An aspartate sits in a loop on the surface of an archaeal nicotinate-nucleotide pyrophosphorylase, with two glycines on one side and a proline on the other. Around it lie hydrophobic side chains from nearby strands and a helix, mixed with charged ones. This patch is the target for a 113-residue nanobody. Every structure and outcome here is computed, so gains and losses reflect predictions rather than measured affinities.

The target sequence: MLTKELERFIEEDMGSLPYEIVRDINARAAIVAKEDGVLSGMAEALQVFRYFSVEARALREDGQEIHSGDIVLDAEGSAGGILMAERLALNFLGRMSGIATLTAQCMKKAGKVIIAGTRKTTPGFRKFEKKAIIAGGGDPHRYSLTDAVMVKDNHIALRGLENAVKNAKKAGFTRKVEVEVESAEDALLASELGADIVMFDNMTPAEIARCISAVRKRYPHVIIEASGGITPENLSEYAAAGVDVISMGALTRDARWLDFSLEVTVLTGRG

The starting nanobody: DVQLQASGGGSVQAGGSLRLSCVASQNGVFIHQAGWYRQVPGSQRERVALISYEYIIYAGSVEGRFTISRDNAKNSIYLQMNNLKPEDSAVYYCRARYRGQYWGQGTQVTVSS

Computed backbone of the complex, before any changes:
Amino acid sequence: MLTKELERFIEEDMGSLPYEIVRDINARAAIVAKEDGVLSGMAEALQVFRYFSVEARALREDGQEIHSGDIVLDAEGSAGGILMAERLALNFLGRMSGIATLTAQCMKKAGKVIIAGTRKTTPGFRKFEKKAIIAGGGDPHRYSLTDAVMVKDNHIALRGLENAVKNAKKAGFTRKVEVEVESAEDALLASELGADIVMFDNMTPAEIARCISAVRKRYPHVIIEASGGITPENLSEYAAAGVDVISMGALTRDARWLDFSLEVTVLTGRG
Amino acid sequence: DVQLQASGGGSVQAGGSLRLSCVASQNGVFIHQAGWYRQVPGSQRERVALISYEYIIYAGSVEGRFTISRDNAKNSIYLQMNNLKPEDSAVYYCRARYRGQYWGQGTQVTVSS
Repeated sequence: MLTKELERFIEEDMGSLPYEIVRDINARAAIVAKEDGVLSGMAEALQVFRYFSVEARALREDGQEIHSGDIVLDAEGSAGGILMAERLALNFLGRMSGIATLTAQCMKKAGKVIIAGTRKTTPGFRKFEKKAIIAGGGDPHRYSLTDAVMVKDNHIALRGLENAVKNAKKAGFTRKVEVEVESAEDALLASELGADIVMFDNMTPAEIARCISAVRKRYPHVIIEASGGITPENLSEYAAAGVDVISMGALTRDARWLDFSLEVTVLTGRG
Repeated sequence: DVQLQASGGGSVQAGGSLRLSCVASQNGVFIHQAGWYRQVPGSQRERVALISYEYIIYAGSVEGRFTISRDNAKNSIYLQMNNLKPEDSAVYYCRARYRGQYWGQGTQVTVSS
């Protein structure tokens, strides 16, 4: 995390008030997981404590399974520093671990199919949400609009599929080309024209299954993705259709925060 | 089905550089969750770098020193390791997620002080 990013989050949480409310008292703290899940946001939490000159140590690593009652971080330093770090550190851990946990749950249901994120992320927090998906075993997918050239329904409607894919190959000379398709015929044409990924958008598992065998027979290297309306409850049906990747806005939109608490012990005997 | 071949390990003094290479047996293997991992005996394998599309992430201990890259025409990923430290000594593995999970064979990196 860049120092400017960290400072922006700290400014939001603390405002402009000085942190002299609590005496310069030495203390210890432990962050405790209150639920089972997958840890994410530890690197960020450690940076928050360091900013306030609090010594902090990770007892669990990002990507690791955690259980209710686990101590994931311990810290020692001024009570004022610990208090100032607490909320932001817990917020990184809670939000990111919630996304990682949901991602890991989806990965278990998907078997060998990749579960991927989307660009449907919290404004200003995309970097961390993508990192949380990775911690859960998922794929971050493209980060920005230009990380891959996307040929969407409106491009196809305006120019026809062949012209839209040809223009995308010119624009995306060094990037991957991903094409939204609604039929086996369009998937085959997009593949013939050099698409790297064909994506079936807002289609049923049965519709997708009918399209896949033709593409795999002719273009076995082309990645087949399903997207749109896919949830933890229905993703198994999409995985069974034989796709390579399922991209899900639900991973960031619908993830609950994982619950953590910070417990403080004051070290008054060290005069 | 998919085979990954890693190479480029060796011995170097602290501050030196090495470049690891990993070649896949077919196209499309490194589009999603391609990366480099390392393992010290007695420890779990840790992620060093990951690439998916144009998204790249590094372990904090190597950020600024290591660079992952991908050459789609050669079905390859690379790890350029600069300013090497003794704590970078490990067996390095490449990994791909492509209709399953695949690992290359390890390549030893040894950094002496």

Numbering runs sequentially along each chain, not by an antibody scheme. At the start, the binder's H32 and Q33 in CDR1 and S52 in CDR2 gather around that aspartate, target D139. In CDR3, binder R99 forms a salt bridge with target D244.

The first variant changes G to N at position 28, I to F at 31, Q to N at 33 and Y to F at 98. Against the target, it shows a predicted gain in affinity. Where glycine only grazed the surface, N28 hydrogen-bonds to target K176 and the backbone of D196 and H221. F31 keeps the old contact with target K176 and extends onto the hydrophobic I197 and I223. The shorter N33 gives up hydrogen bonds to the target backbone at G137 and G138, and F98 eases away from target I223. The added contacts plausibly outweigh the lost ones, though no single substitution can take the credit. All four carry forward as the current lead.

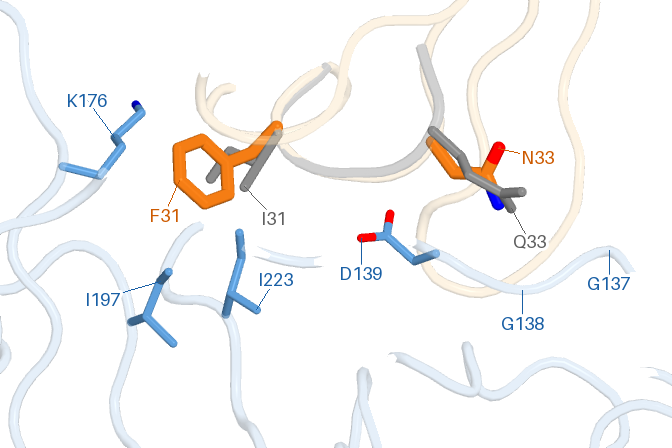
Q to N at 33 and I to F at 31, with old side chains gray, new ones orange, and target residues including D139, K176 and I223 blue. The close-ups each come from a single predicted structure, whose polar contacts are dashed; only those that persist from model to model count as bonds in the text.

Changing N to G at position 27 and S to P at 52 is predicted to be strongly detrimental to binding. G27 loses the contact with target H221. P52 rests against target I134 and P140 but lacks the hydroxyl that bonded to D139. Binder H32 picks up a bond to that aspartate, while binder Y53 loses its bonds to target H141 and E178, perhaps because proline constrains the loop. The current lead stays.

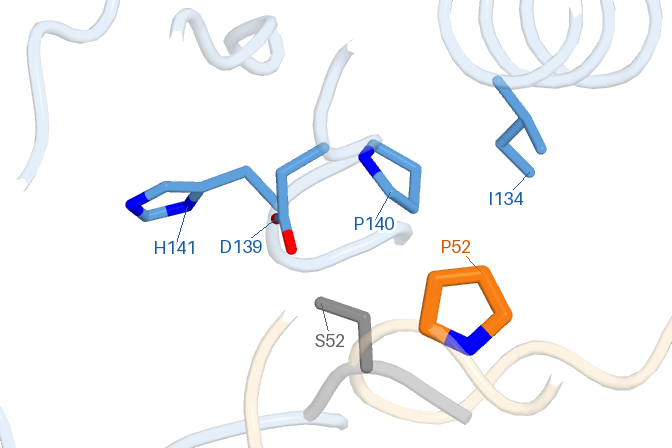
S to P at 52, beside target I134, D139, P140 and H141.

With F to D at position 31 and Y to R at 55, expected affinity falls sharply relative to the current lead. The variant has no reliable modelled pose, so only the old contacts offer clues. F31 lay against target K176, I197 and I223, and Y55 against target K130, I134, P140 and Y143. Charged groups are costly to bury, and probably make poor replacements for rings on these largely nonpolar surfaces.

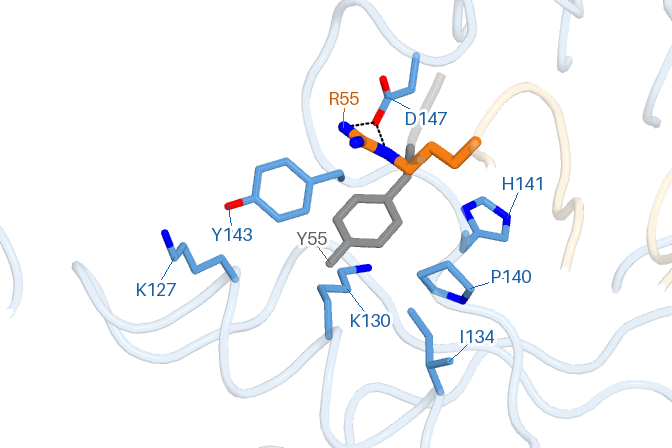
Y to R at 55, among target residues including K130, I134, P140 and Y143.

The variant with N to E at position 28 and R to E at 99 shows a large computed loss in affinity. It cannot be placed on the target with confidence. In the current lead, R99 pairs with target D244 and hydrogen-bonds to the backbone of P220 and V222. Glutamate would relieve the like-charge encounter with target R216, but it would face a negative aspartate and could not donate those bonds. Losing the amide of binder N28 may add to the damage.

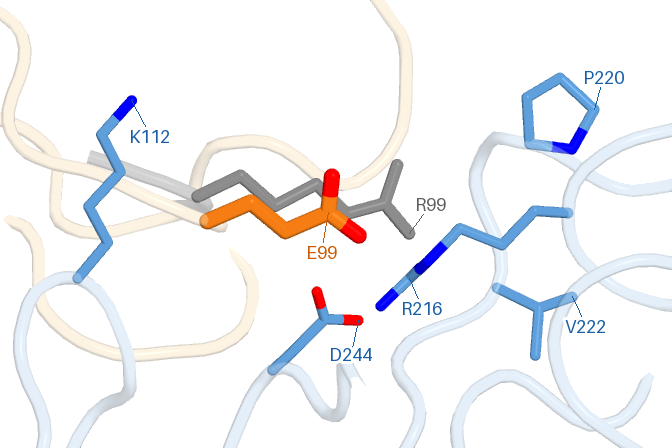
R to E at 99, overlaid on the current lead's pose near target R216, P220, V222 and D244.

Next come H to K at position 32, E to K at 54, F to Y at 98 and G to W at 100. For predicted binding, the set is highly detrimental, and no dependable complex emerges. H32 had nestled among target I114, D139, I223 and V245, a mostly hydrophobic setting that may suit lysine poorly. Tryptophan also needs far more room than the glycine that skimmed target K112. Neither effect can be separated from the other substitutions.

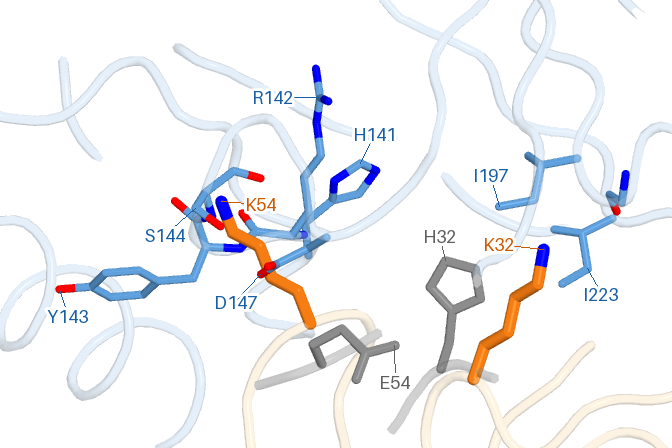
H to K at 32 and E to K at 54, overlaid on the current lead's pose with target residues including R142, D147, I197 and I223.

For S to G at position 52, E to D at 54 and R to Y at 97, modelled affinity drops steeply. The binding geometry becomes uncertain. Glycine removes the serine's hydrogen bond to target D139, aspartate shortens a side chain that touched target D147, and tyrosine replaces an arginine lying on target I114. These contacts do not reveal which change matters most.

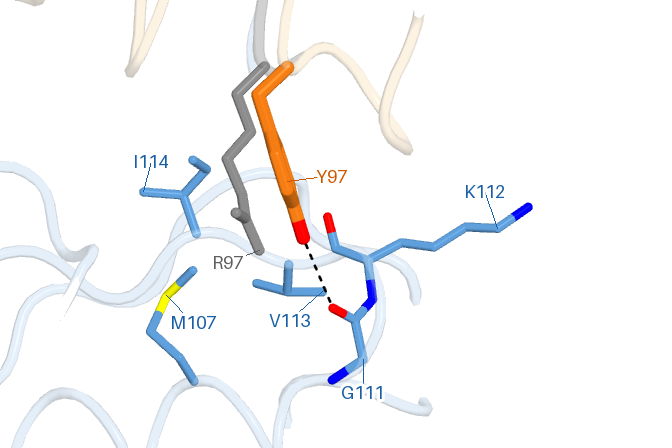
R to Y at 97, beside target M107, K112, V113 and I114.

Substituting N to F at position 33 and Y to A at 53 brings a large predicted loss in affinity. F33 leans on target G137, but its backbone no longer bonds to D139. Y53 had hydrogen-bonded to target H141 and E178 and pressed against R142, A148 and I197, whereas alanine only brushes the surface. New bonds from binder H32 and R47 apparently cannot make up the difference.

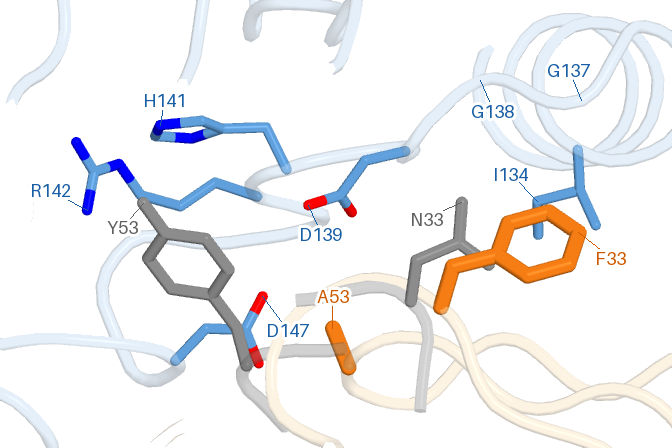
Y to A at 53 and N to F at 33, with target residues including G137, D139, H141 and R142.

As far as computed binding goes, N to D at position 28, F to E at 31 and G to Y at 100 are very harmful together. No convincing pose results. Acidic residues might seem natural partners for target K176, but target D196 is also close. D28 cannot donate side-chain hydrogen bonds as asparagine does, and E31 would bring charge to target I197 and I223. That echoes the earlier acidic substitution at 31, though neither is tested alone.

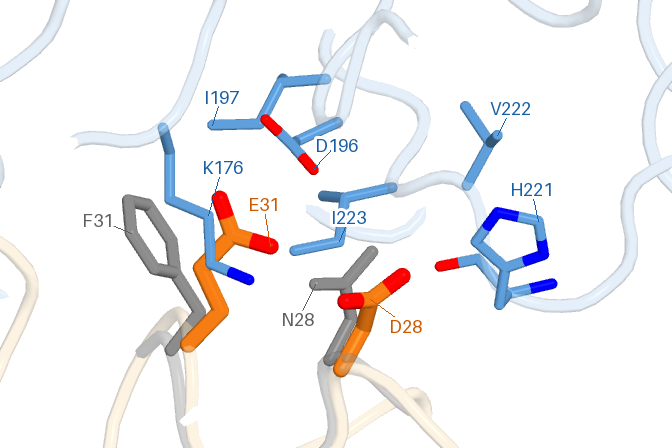
N to D at 28 and F to E at 31, overlaid on the current lead's pose near target K176, D196, I197, H221 and I223.

With I to T at position 56 and R to F at 97, predicted affinity rises. Position 56 makes no lasting target contact before or after. At 97, arginine rested only on target I114, while phenylalanine also covers M107, K112 and V113. Binder N33 gains a bond to the backbone of target G138 and takes over the contact with I114 from binder H32. A ring fitting this largely nonpolar patch is a reasonable explanation, although an indirect effect of T56 remains possible. Both substitutions join the current lead.

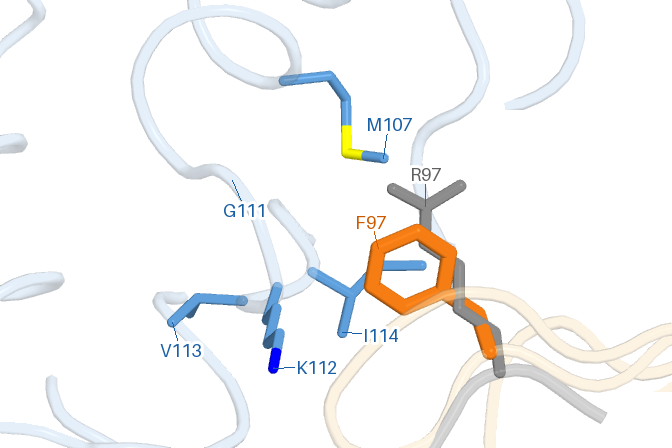
R to F at 97, beside target M107, K112, V113 and I114.

A variant combining N to K at position 27, Y to I at 55, F to T at 98 and R to G at 99 shows a heavy loss in expected affinity. Its placement is unresolved. Glycine cannot supply the arginine's salt bridge to target D244 or its bonds to the target backbone, and isoleucine probably covers less of target I134, P140 and Y143 than tyrosine did.

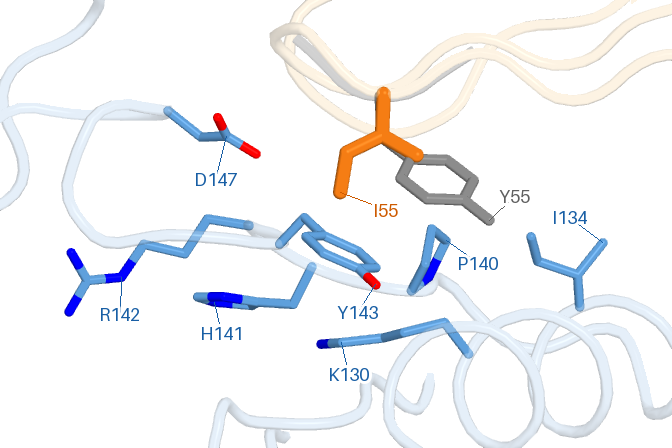
Y to I at 55, overlaid on the current lead's pose with target residues including I134, P140 and Y143.

The pairing of H to F at position 32 with S to G at 52 is strongly detrimental to modelled binding. It yields no trustworthy pose. Both original residues touched target D139, the histidine by packing and the serine through a hydrogen bond. Altering them together may unsettle that region while the surrounding binder residues stay as they are.

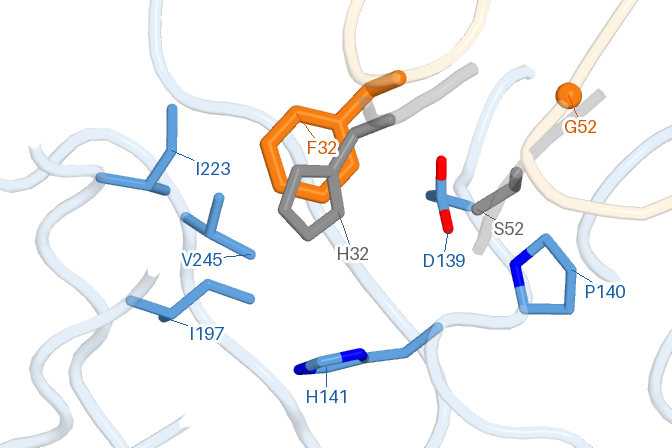
H to F at 32 and S to G at 52, near target D139, P140, I223 and V245.

For N to L at position 28, S to A at 52, Y to N at 53 and R to H at 99, computed affinity falls far below that of the current lead. With no clear pose to inspect, the likely cost lies in polar contacts. Leucine and alanine side chains cannot hydrogen-bond to target K176 and D139. Asparagine lacks tyrosine's reach toward target E178, and the mostly neutral histidine is an unlikely salt-bridge partner for target D244.

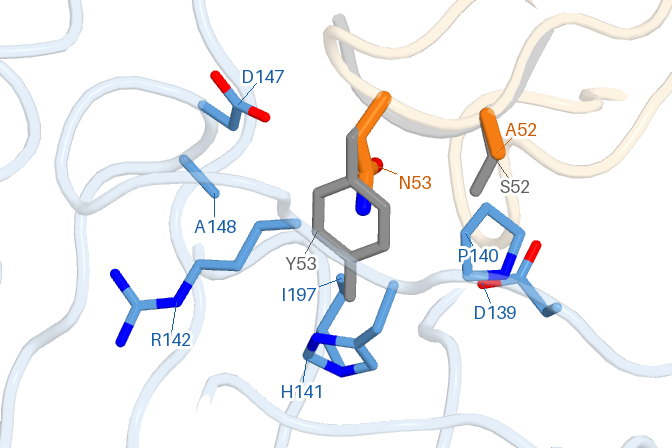
Y to N at 53 and S to A at 52, overlaid on the current lead's pose near target D139, P140, H141 and R142.

Changing S to Y at position 52 and R to K at 99 gives a large predicted loss in affinity. The complex is too uncertain to interpret. Tyrosine may crowd the space serine occupied beside target D139 and P140. Lysine keeps the positive charge but lacks arginine's broad guanidinium group, which can engage target D244 and the nearby backbone at once. Either could be responsible.

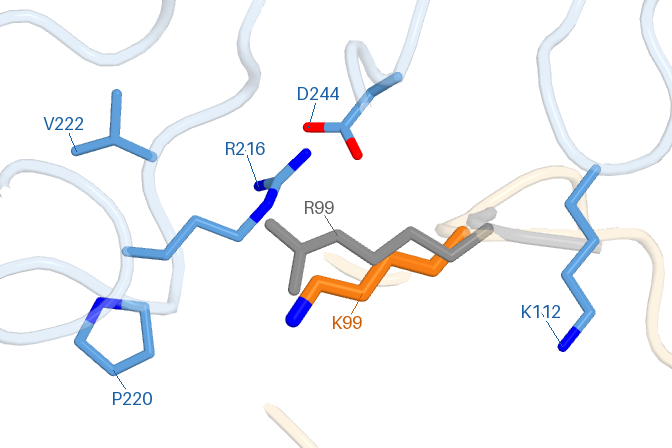
R to K at 99, overlaid on the current lead's pose near target R216, P220, V222 and D244.

Taken together, N to D at position 27, Y to R at 53, E to N at 54 and F to Q at 98 are expected to hurt binding badly. No well-defined arrangement appears. Y53 had lain against target R142, so arginine there could set two positive charges side by side, just as the binder loses its neighboring negative charge at 54.

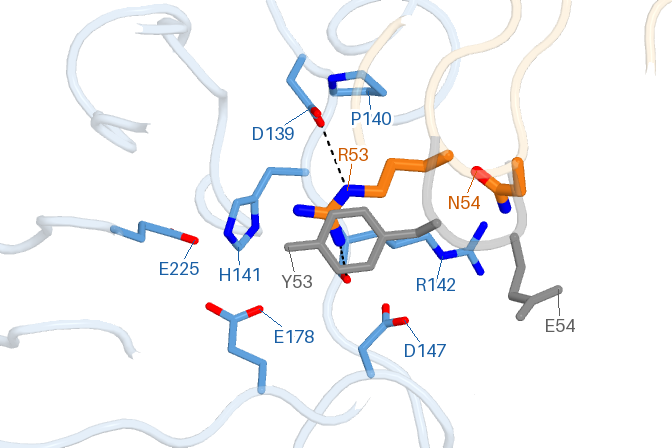
Y to R at 53 and E to N at 54, with target residues including H141, R142, D147 and E178.

With H to F at position 32, S to G at 52 and Y to G at 53, predicted affinity rises sharply. The nanobody shifts on the target. The glycines only skim target D139 and P140, giving up the hydrogen bonds of serine and tyrosine, while F32 settles against target I114, D139, I223 and V245. Binder N33 gains a bond to the target backbone at I134, and framework R47 gains one at target G63. Some packing is lost, including that of binder F31 on target I223.

The same substitutions at 32 and 52 fared very poorly with Y53 in place, so glycine at 53 makes the difference in this setting. Perhaps removing the ring and loosening the loop lets the nanobody reach a position that accommodates F32. Simply shrinking residue 53 is no general recipe, since alanine and asparagine there appeared in losing combinations. All three substitutions are kept.

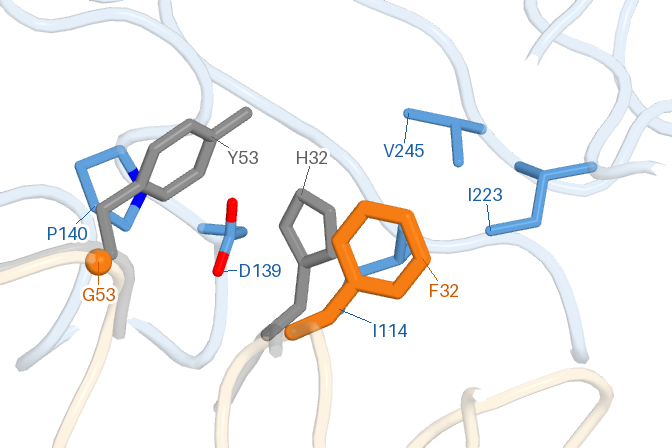
Y to G at 53 and H to F at 32, with the old binder overlaid on the new pose near target I114, D139, P140, I223 and V245.

That variant is the best overall, with a confidently modelled interface and far better predicted binding than the start. It carries N28, F31, F32, N33, G52, G53, T56, F97 and F98.

Its sequence: DVQLQASGGGSVQAGGSLRLSCVASQNNVFFFNAGWYRQVPGSQRERVALIGGEYTIYAGSVEGRFTISRDNAKNSIYLQMNNLKPEDSAVYYCRAFFRGQYWGQGTQVTVSS

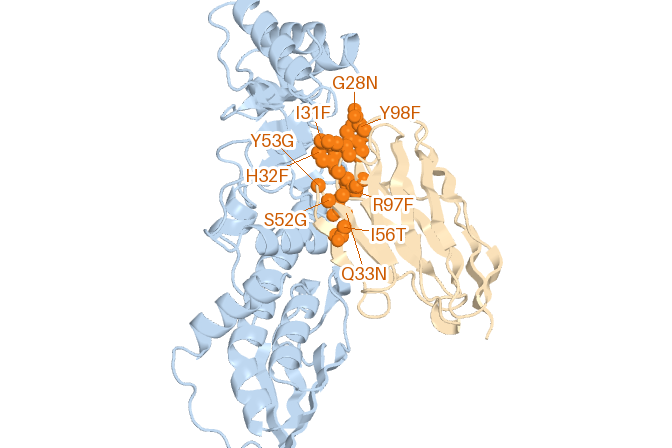
The whole final complex, with the target pale blue, the binder pale orange and side chains that differ from the start as orange spheres.

Against this target, the predictions favor aromatic rings on the nonpolar patches. Binder F32 covers target I114, I223 and V245, binder F97 lies on target M107 and K112 through I114, and binder Y55 spans target I134, P140 and Y143. Binder F31 and F98 add packing on target K176 and I223, respectively. They also favor well-placed hydrogen-bonding groups: asparagine at 28 for target K176 and the H221 backbone, asparagine at 33 for the target backbone leading into D139, and arginine at 99 for target D244. At 52 and 53, they favor glycines as a pair, alongside F32.

What to avoid is less certain, because the substitutions all come in groups. Still, the predictions disfavor every variant that puts an acid at 28 or 31, lysine at 32, or proline or tyrosine at 52, along with every one that replaces Y55 or R99 or introduces G52 while keeping Y53.